# Designing a minibinder for an FMN reductase-like protein

The target was an NADPH-dependent FMN reductase-like domain-containing protein from Flavobacteriaceae.

Target sequence: MKKILAFSGSNNPKSINQQLLLAAIKKIDECNDVHLIQLSEYKAPLYSPVIEEKGIPKSIKELFQLFTEADGFIIASPEHNGLPSSFFKNIIDWLSRIDQRFFGDKPVVLMSTSPGATGGASHLQILEKLFPRWGGNICGMYSLGDFNTKFDISNSSILDPSENAKLDKAMTTLTQ

Starting binder sequence: SSEFFENASPEELERFLDAFFSHVVSAEEQQRYFYGEDGADALAEFLDSIDEDELDDFLRRFLAAQ

Predicted starting complex, target first:
Amino acid sequence: MKKILAFSGSNNPKSINQQLLLAAIKKIDECNDVHLIQLSEYKAPLYSPVIEEKGIPKSIKELFQLFTEADGFIIASPEHNGLPSSFFKNIIDWLSRIDQRFFGDKPVVLMSTSPGATGGASHLQILEKLFPRWGGNICGMYSLGDFNTKFDISNSSILDPSENAKLDKAMTTLTQ
Amino acid sequence: SSEFFENASPEELERFLDAFFSHVVSAEEQQRYFYGEDGADALAEFLDSIDEDELDDFLRRFLAAQ
Repeated sequence: MKKILAFSGSNNPKSINQQLLLAAIKKIDECNDVHLIQLSEYKAPLYSPVIEEKGIPKSIKELFQLFTEADGFIIASPEHNGLPSSFFKNIIDWLSRIDQRFFGDKPVVLMSTSPGATGGASHLQILEKLFPRWGGNICGMYSLGDFNTKFDISNSSILDPSENAKLDKAMTTLTQ
Repeated sequence: SSEFFENASPEELERFLDAFFSHVVSAEEQQRYFYGEDGADALAEFLDSIDEDELDDFLRRFLAAQ
């Protein structure tokens, strides 16, 4: 049984990426200890060296402790204009001040969804290049396009069998 | 623009993201968007409202300054 930390890279708990995250969690939560958090509960100012001189926020130290305790990560990241969110990047900036490699070389499954056809795939390629800097070992990636027609919010599940199989495959290496 | 994102080093990508986010919204607005009552929706709407030409223009200026 592995400890898996799961979160959306969004400050919006109602994000459709939260819904995709829930579907991913269901694939592993019978055999693993999955801890779902909301990053918005770990409040931090916009990072600056001036603010850092006053100390690293308690919330960021708490979040880093959760990262240290985890054996792996599931992250559903929203795409905005082809890029990751500045909210998520700010949390990353603060964590990197404690330890540049705050993911600890542990496995990460990255995913995204959107109403558009690509489901945020472009920004995931950016994150795939960045995560190794932060000690993130990307072991799986998945994007779900056409969220409004392919996802069942009531059951937190992907309707399309071939897309569901792709999510299964992306999750396979996380717990090995 | 897509060539940059495909070919840039991780260091260049991170510098670009930091510069772009500081350019498009003030630090005070970003902080308000992160935790305000409507902040998540406001941030998403703002970032998605930046058109492709504006992003491309910023990228060109960013690369010229490197």

Every structure and binding outcome described here was predicted by computation, not measured.

## Variant 1

Replacing F to N at position 5, in the binder's first helix, gave a variant that ranked far lower than the starting design. F5 had rested against target L83 and I126, and without it the binder could not be placed reliably. A small polar amide was probably a poor partner for these hydrophobic residues. The starting design was retained.

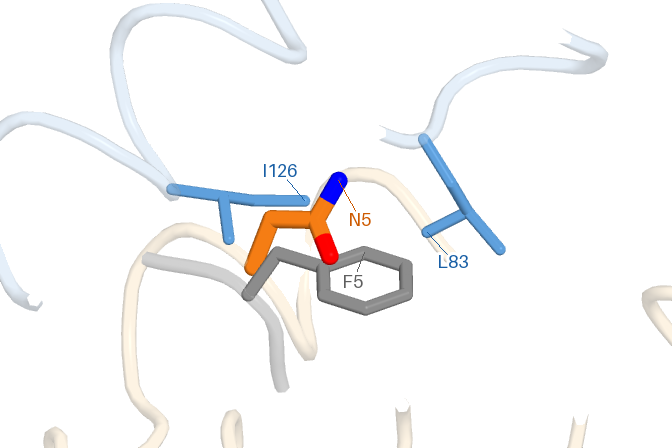
F to N at position 5 beside target L83 and I126, with the old side chain gray, the new one orange and target residues blue. Throughout, dashed lines are the polar contacts of just the one model drawn; the text counts only contacts that most of the models share.

## Variant 2

With F to L at position 34, in helix 3, the binder was predicted to bind far worse. F34 had nestled among target L46, S86, F87 and N90, and the replacement left the binding mode uncertain. Leucine is also hydrophobic, so the site seemed to need the ring's size or flat shape. F34 stayed.

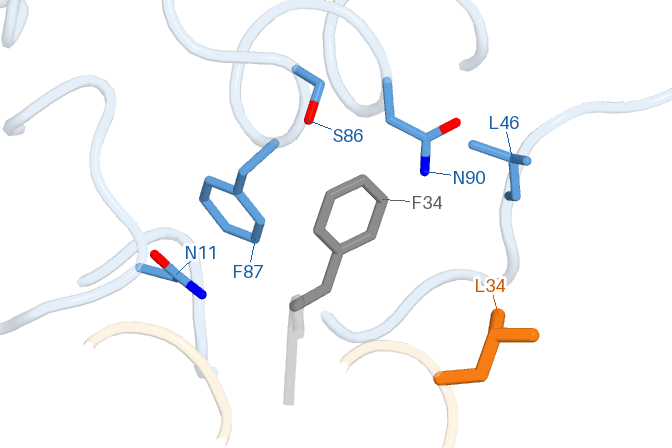
F to L at position 34, overlaid on the earlier pose, with target N11, L46, S86, F87 and N90.

## Variant 3

Two helix 2 replacements, E to Q at position 14 and F to L at position 20, were far inferior by the score and were dropped. E14 had formed salt bridges with target K89 and R133, while F20 had leaned on target L83. No dependable complex emerged, and the effect of losing the charge could not be separated from that of losing the ring.

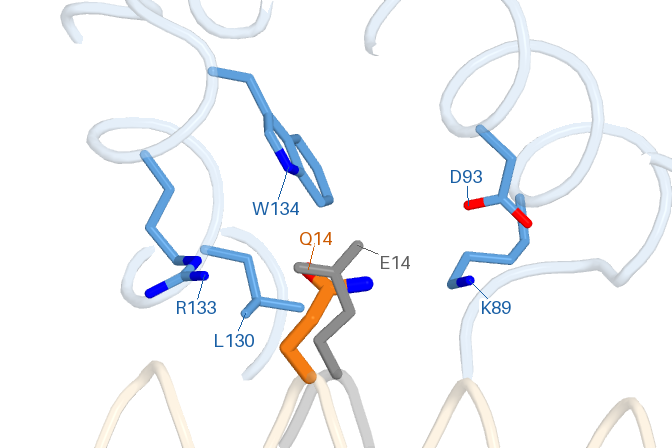
E to Q at position 14, with target K89, D93, L130, R133 and W134.

## Variant 4

Combining E to W at position 14 with F to Y at position 21, both in helix 2, gave a variant that ranked higher and became the best design so far. Despite its salt bridges, E14 had sat near the like charge of target D93. W14 instead hydrogen-bonded to D93 and lay against target K89, I92, L130 and W134.

Y21 kept the old ring's contacts with target S86 and K89, lost that with S85 and gained a hydrogen bond to the target's P84 backbone. Broader packing, new hydrogen bonds and less repulsion plausibly outweighed the lost salt bridges, although neither replacement could be credited alone.

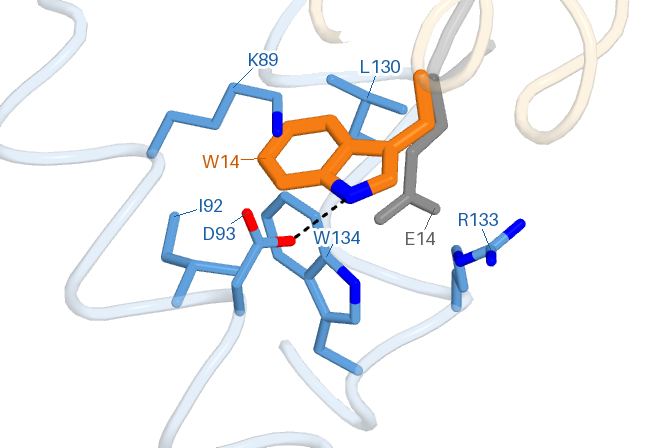
E to W at position 14, with target K89, I92, D93, L130, R133 and W134.

## Variant 5

The pairing of Y to E at position 33 (helix 3) and L to M at position 47 (helix 4) ranked far lower than the best design so far and was discarded. Y33 had made a backbone hydrogen bond to target N11, whereas E33 found no lasting partner. L47 had lain against target H80 and S85, but M47 only grazed target N81 and S86. The binder shifted, and W14 lost its hydrogen bond to target D93, suggesting a disturbance well beyond the replaced residues.

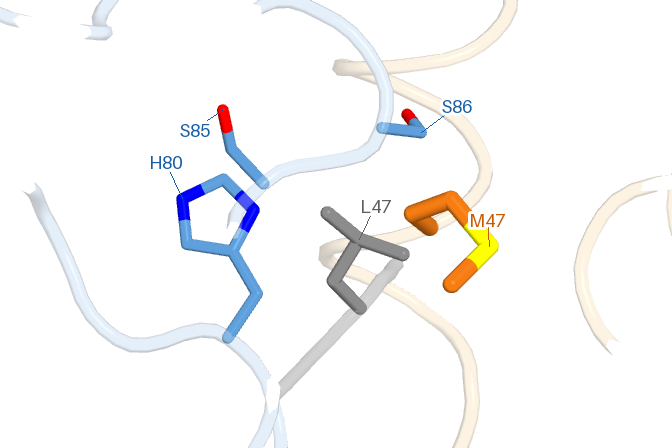
L to M at position 47, with target H80, S85 and S86.

## Variant 6

After F to E at position 34, predicted binding was far worse, so phenylalanine remained. The binder had no well-defined placement. Glutamate probably could not reproduce the ring's fit against target L46 and F87, and its charge would be costly to bury there.

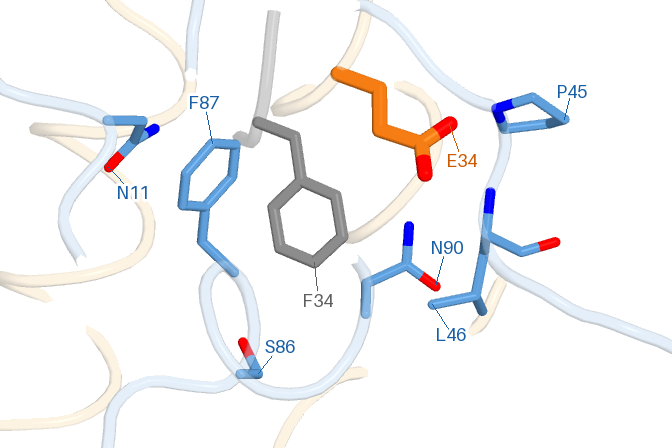
F to E at position 34, overlaid on the earlier pose, with target residues including L46, F87 and N90.

## Variant 7

L to F at position 17, in helix 2, proved far inferior by the score and was not kept. L17 had fitted against target L83, P84 and K89, and the replacement left the complex uncertain. The space probably suited a branched aliphatic side chain better than a larger, rigid ring.

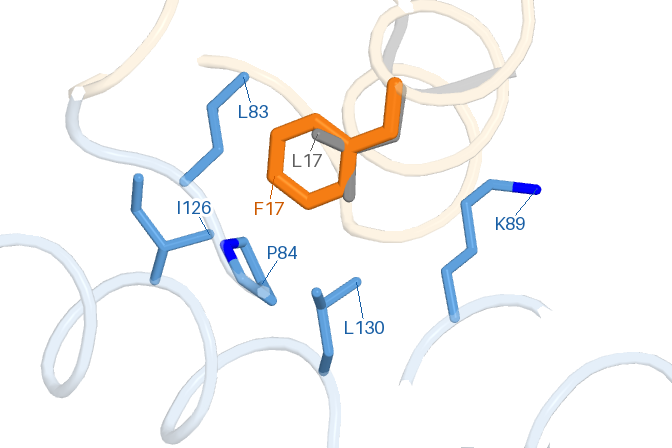
L to F at position 17, with target L83, P84, K89, I126 and L130.

## Variant 8

This variant carried Y to A at position 21 and L to F at position 47, and it ranked lower. A21 gave up tyrosine's hydrogen bond to the target's P84 backbone and merely brushed target S86. F47 still engaged target H80 and N81, while trading S85 for S86. The lost tyrosine contacts seemed the likelier cause, but the effects were not separated. Neither replacement was retained.

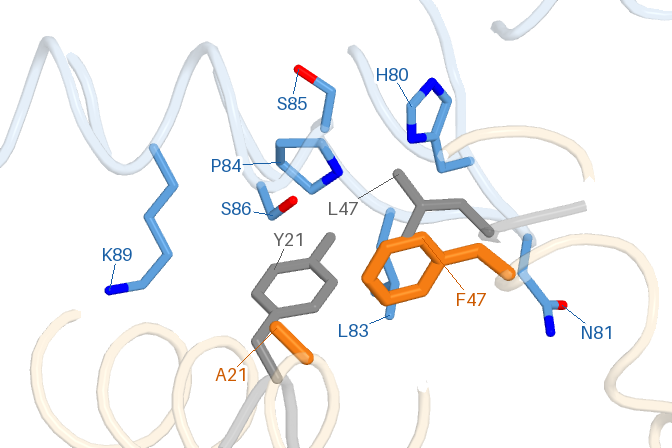
Y to A at position 21 and L to F at position 47, with target residues including H80, N81, P84 and S86.

## Variant 9

With L to F at position 13 (helix 2) and F to R at position 34, the binder was predicted to bind far worse, and both were set aside. L13 had rested on target K129, and F34 on target L46 and F87. No reliable arrangement was found. A charged arginine in the already sensitive position 34 could explain this, though position 13 may have contributed.

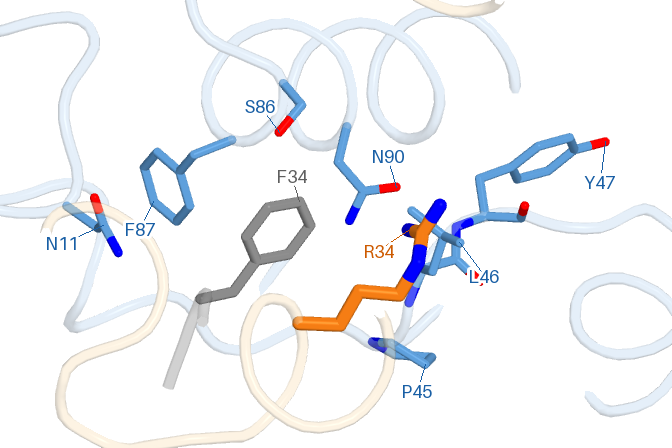
F to R at position 34, overlaid on the earlier pose, with target residues including L46, Y47, F87 and N90.

## Variant 10

E to D at position 11, in helix 2, was superior by the score and was carried forward. In the best design so far, E11 had made only glancing contact with target R133, whereas D11 formed a salt bridge with it. The charge was unchanged, so the shorter side chain presumably positioned it better.

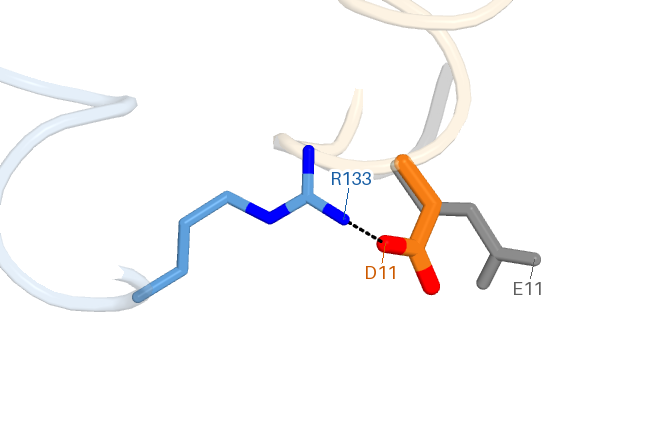
E to D at position 11, with target R133.

## Variant 11

The replacement A to D at position 44, in helix 4, ranked higher and joined the best design so far. Alanine had scarcely reached target H80. Aspartate settled against it and hydrogen-bonded to target N12, as binder D41 now did too. These polar contacts apparently outweighed the packing lost between binder A40 and target N11 and N12, and between binder Y21 and target K89.

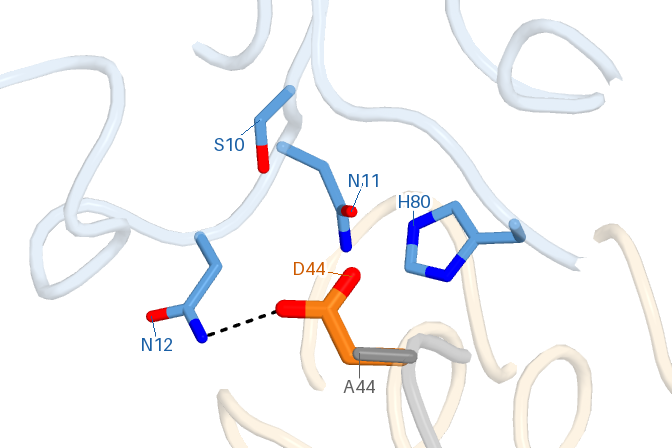
A to D at position 44, with target S10, N11, N12 and H80.

## Variant 12

Together, Y to T at position 35 (helix 3) and L to R at position 55 (helix 5) made predicted binding far worse and were dropped. Y35 had spanned target S40, K43, A44 and F87, hydrogen-bonding to the A44 backbone, while L55 had touched target N81. The binder's placement became doubtful. Threonine was probably too short to stand in for tyrosine, but arginine may also have hurt.

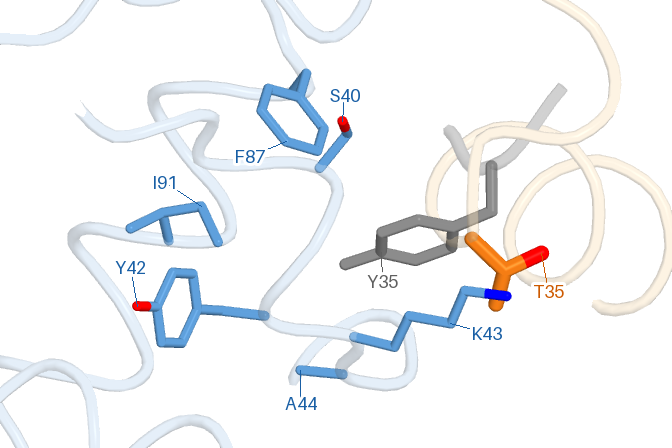
Y to T at position 35, overlaid on the earlier pose, with target residues including S40, K43, A44 and F87.

## Variant 13

In helix 1, F to L at position 5 and E to K at position 6 gave a variant far inferior by the score, which was not kept. L5 lost the ring's contacts with target L83 and I126 and only skimmed target K129. K6 preserved the backbone hydrogen bond to K129. As in variant 1, the missing ring was a likely cause, although the charge reversal could not be excluded.

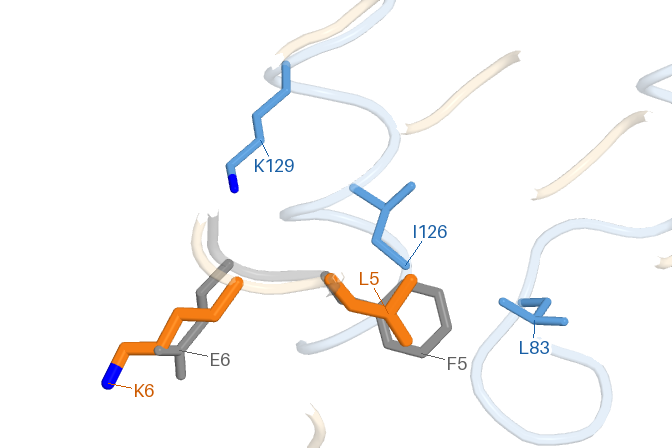
F to L at position 5 and E to K at position 6, with target L83, I126 and K129.

## Variant 14

F to Y at position 34, alongside D to N at position 38 in a loop, ranked far lower and was discarded. Position 38 had no stable target contact before or after. Y34 held none of phenylalanine's contacts, the binder moved, and W14 parted from target D93. The site may have lacked room for even an added hydroxyl, though an effect of the loop replacement remained possible.

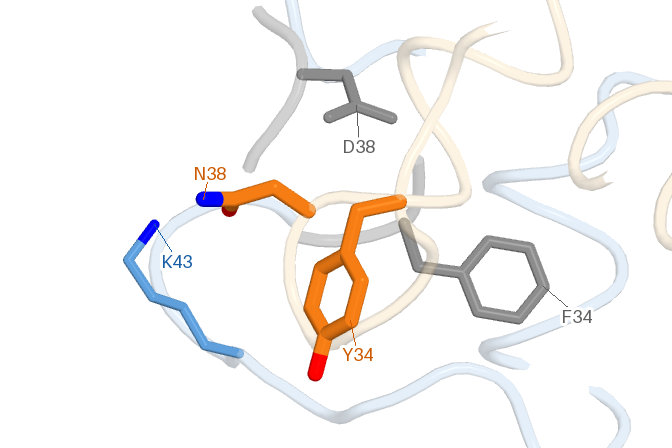
F to Y at position 34 and D to N at position 38, with the old binder overlaid on the new pose and target K43 drawn.

## Variant 15

A binder with Q to E at position 30 (helix 3) and L to M at position 43 (helix 4) was predicted to bind far worse and was set aside. E30 lost glutamine's hydrogen bond to target S86, perhaps because a carboxylate cannot donate one. M43 met target S86 where leucine had met F87, and binder W14 again lost hold of target D93. Either replacement could have been responsible.

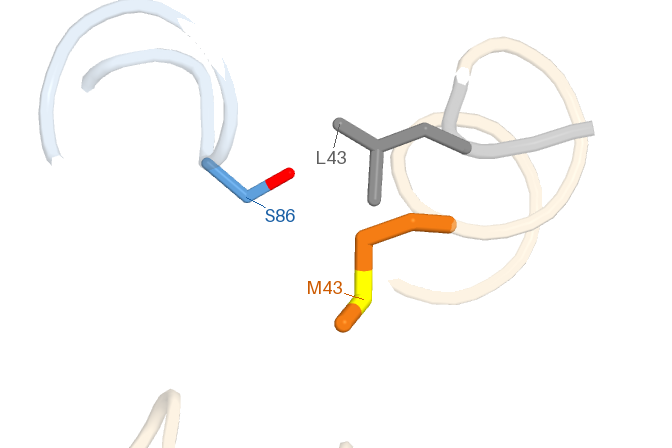
L to M at position 43, with the old binder overlaid on the new pose and target S86 drawn.

## The final design

Variant 11 was the best overall and ranked far higher than the start. It carried E to D at position 11, E to W at position 14, F to Y at position 21 and A to D at position 44.

Final binder sequence: SSEFFENASPDELWRFLDAFYSHVVSAEEQQRYFYGEDGADALDEFLDSIDEDELDDFLRRFLAAQ

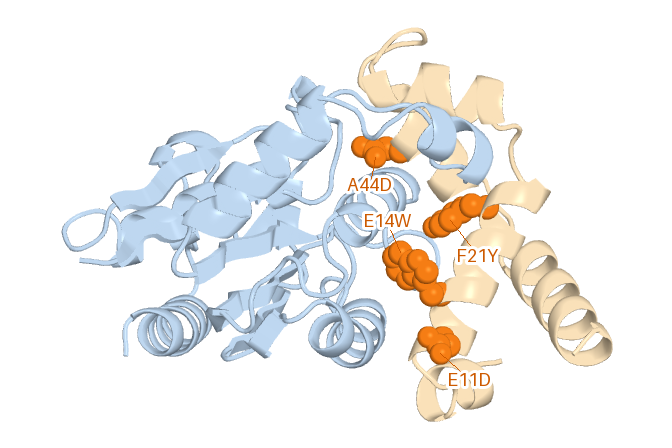
The final complex, with the target pale blue, the binder pale orange and side chains that differ from the start as orange spheres.

## What the target wants from a binder

The predictions favored closely fitted hydrophobic anchors: F5 against target L83 and I126, L17 against target L83 and P84, and F34 against target L46 and F87. They also favored W14 between target D93 and W134, tyrosines at 21 and 35 bonding to the target backbone, Q30 beside target S86, and leucines at 43 and 47, although this evidence came from paired replacements. At polar sites they preferred short acidic side chains, with D11 facing target R133 and D44 reaching target N12 and H80.

The predictions argued against shrinking the aromatic anchors, putting a ring at position 17 or introducing charge at position 34, where every variant lacking phenylalanine ranked far lower.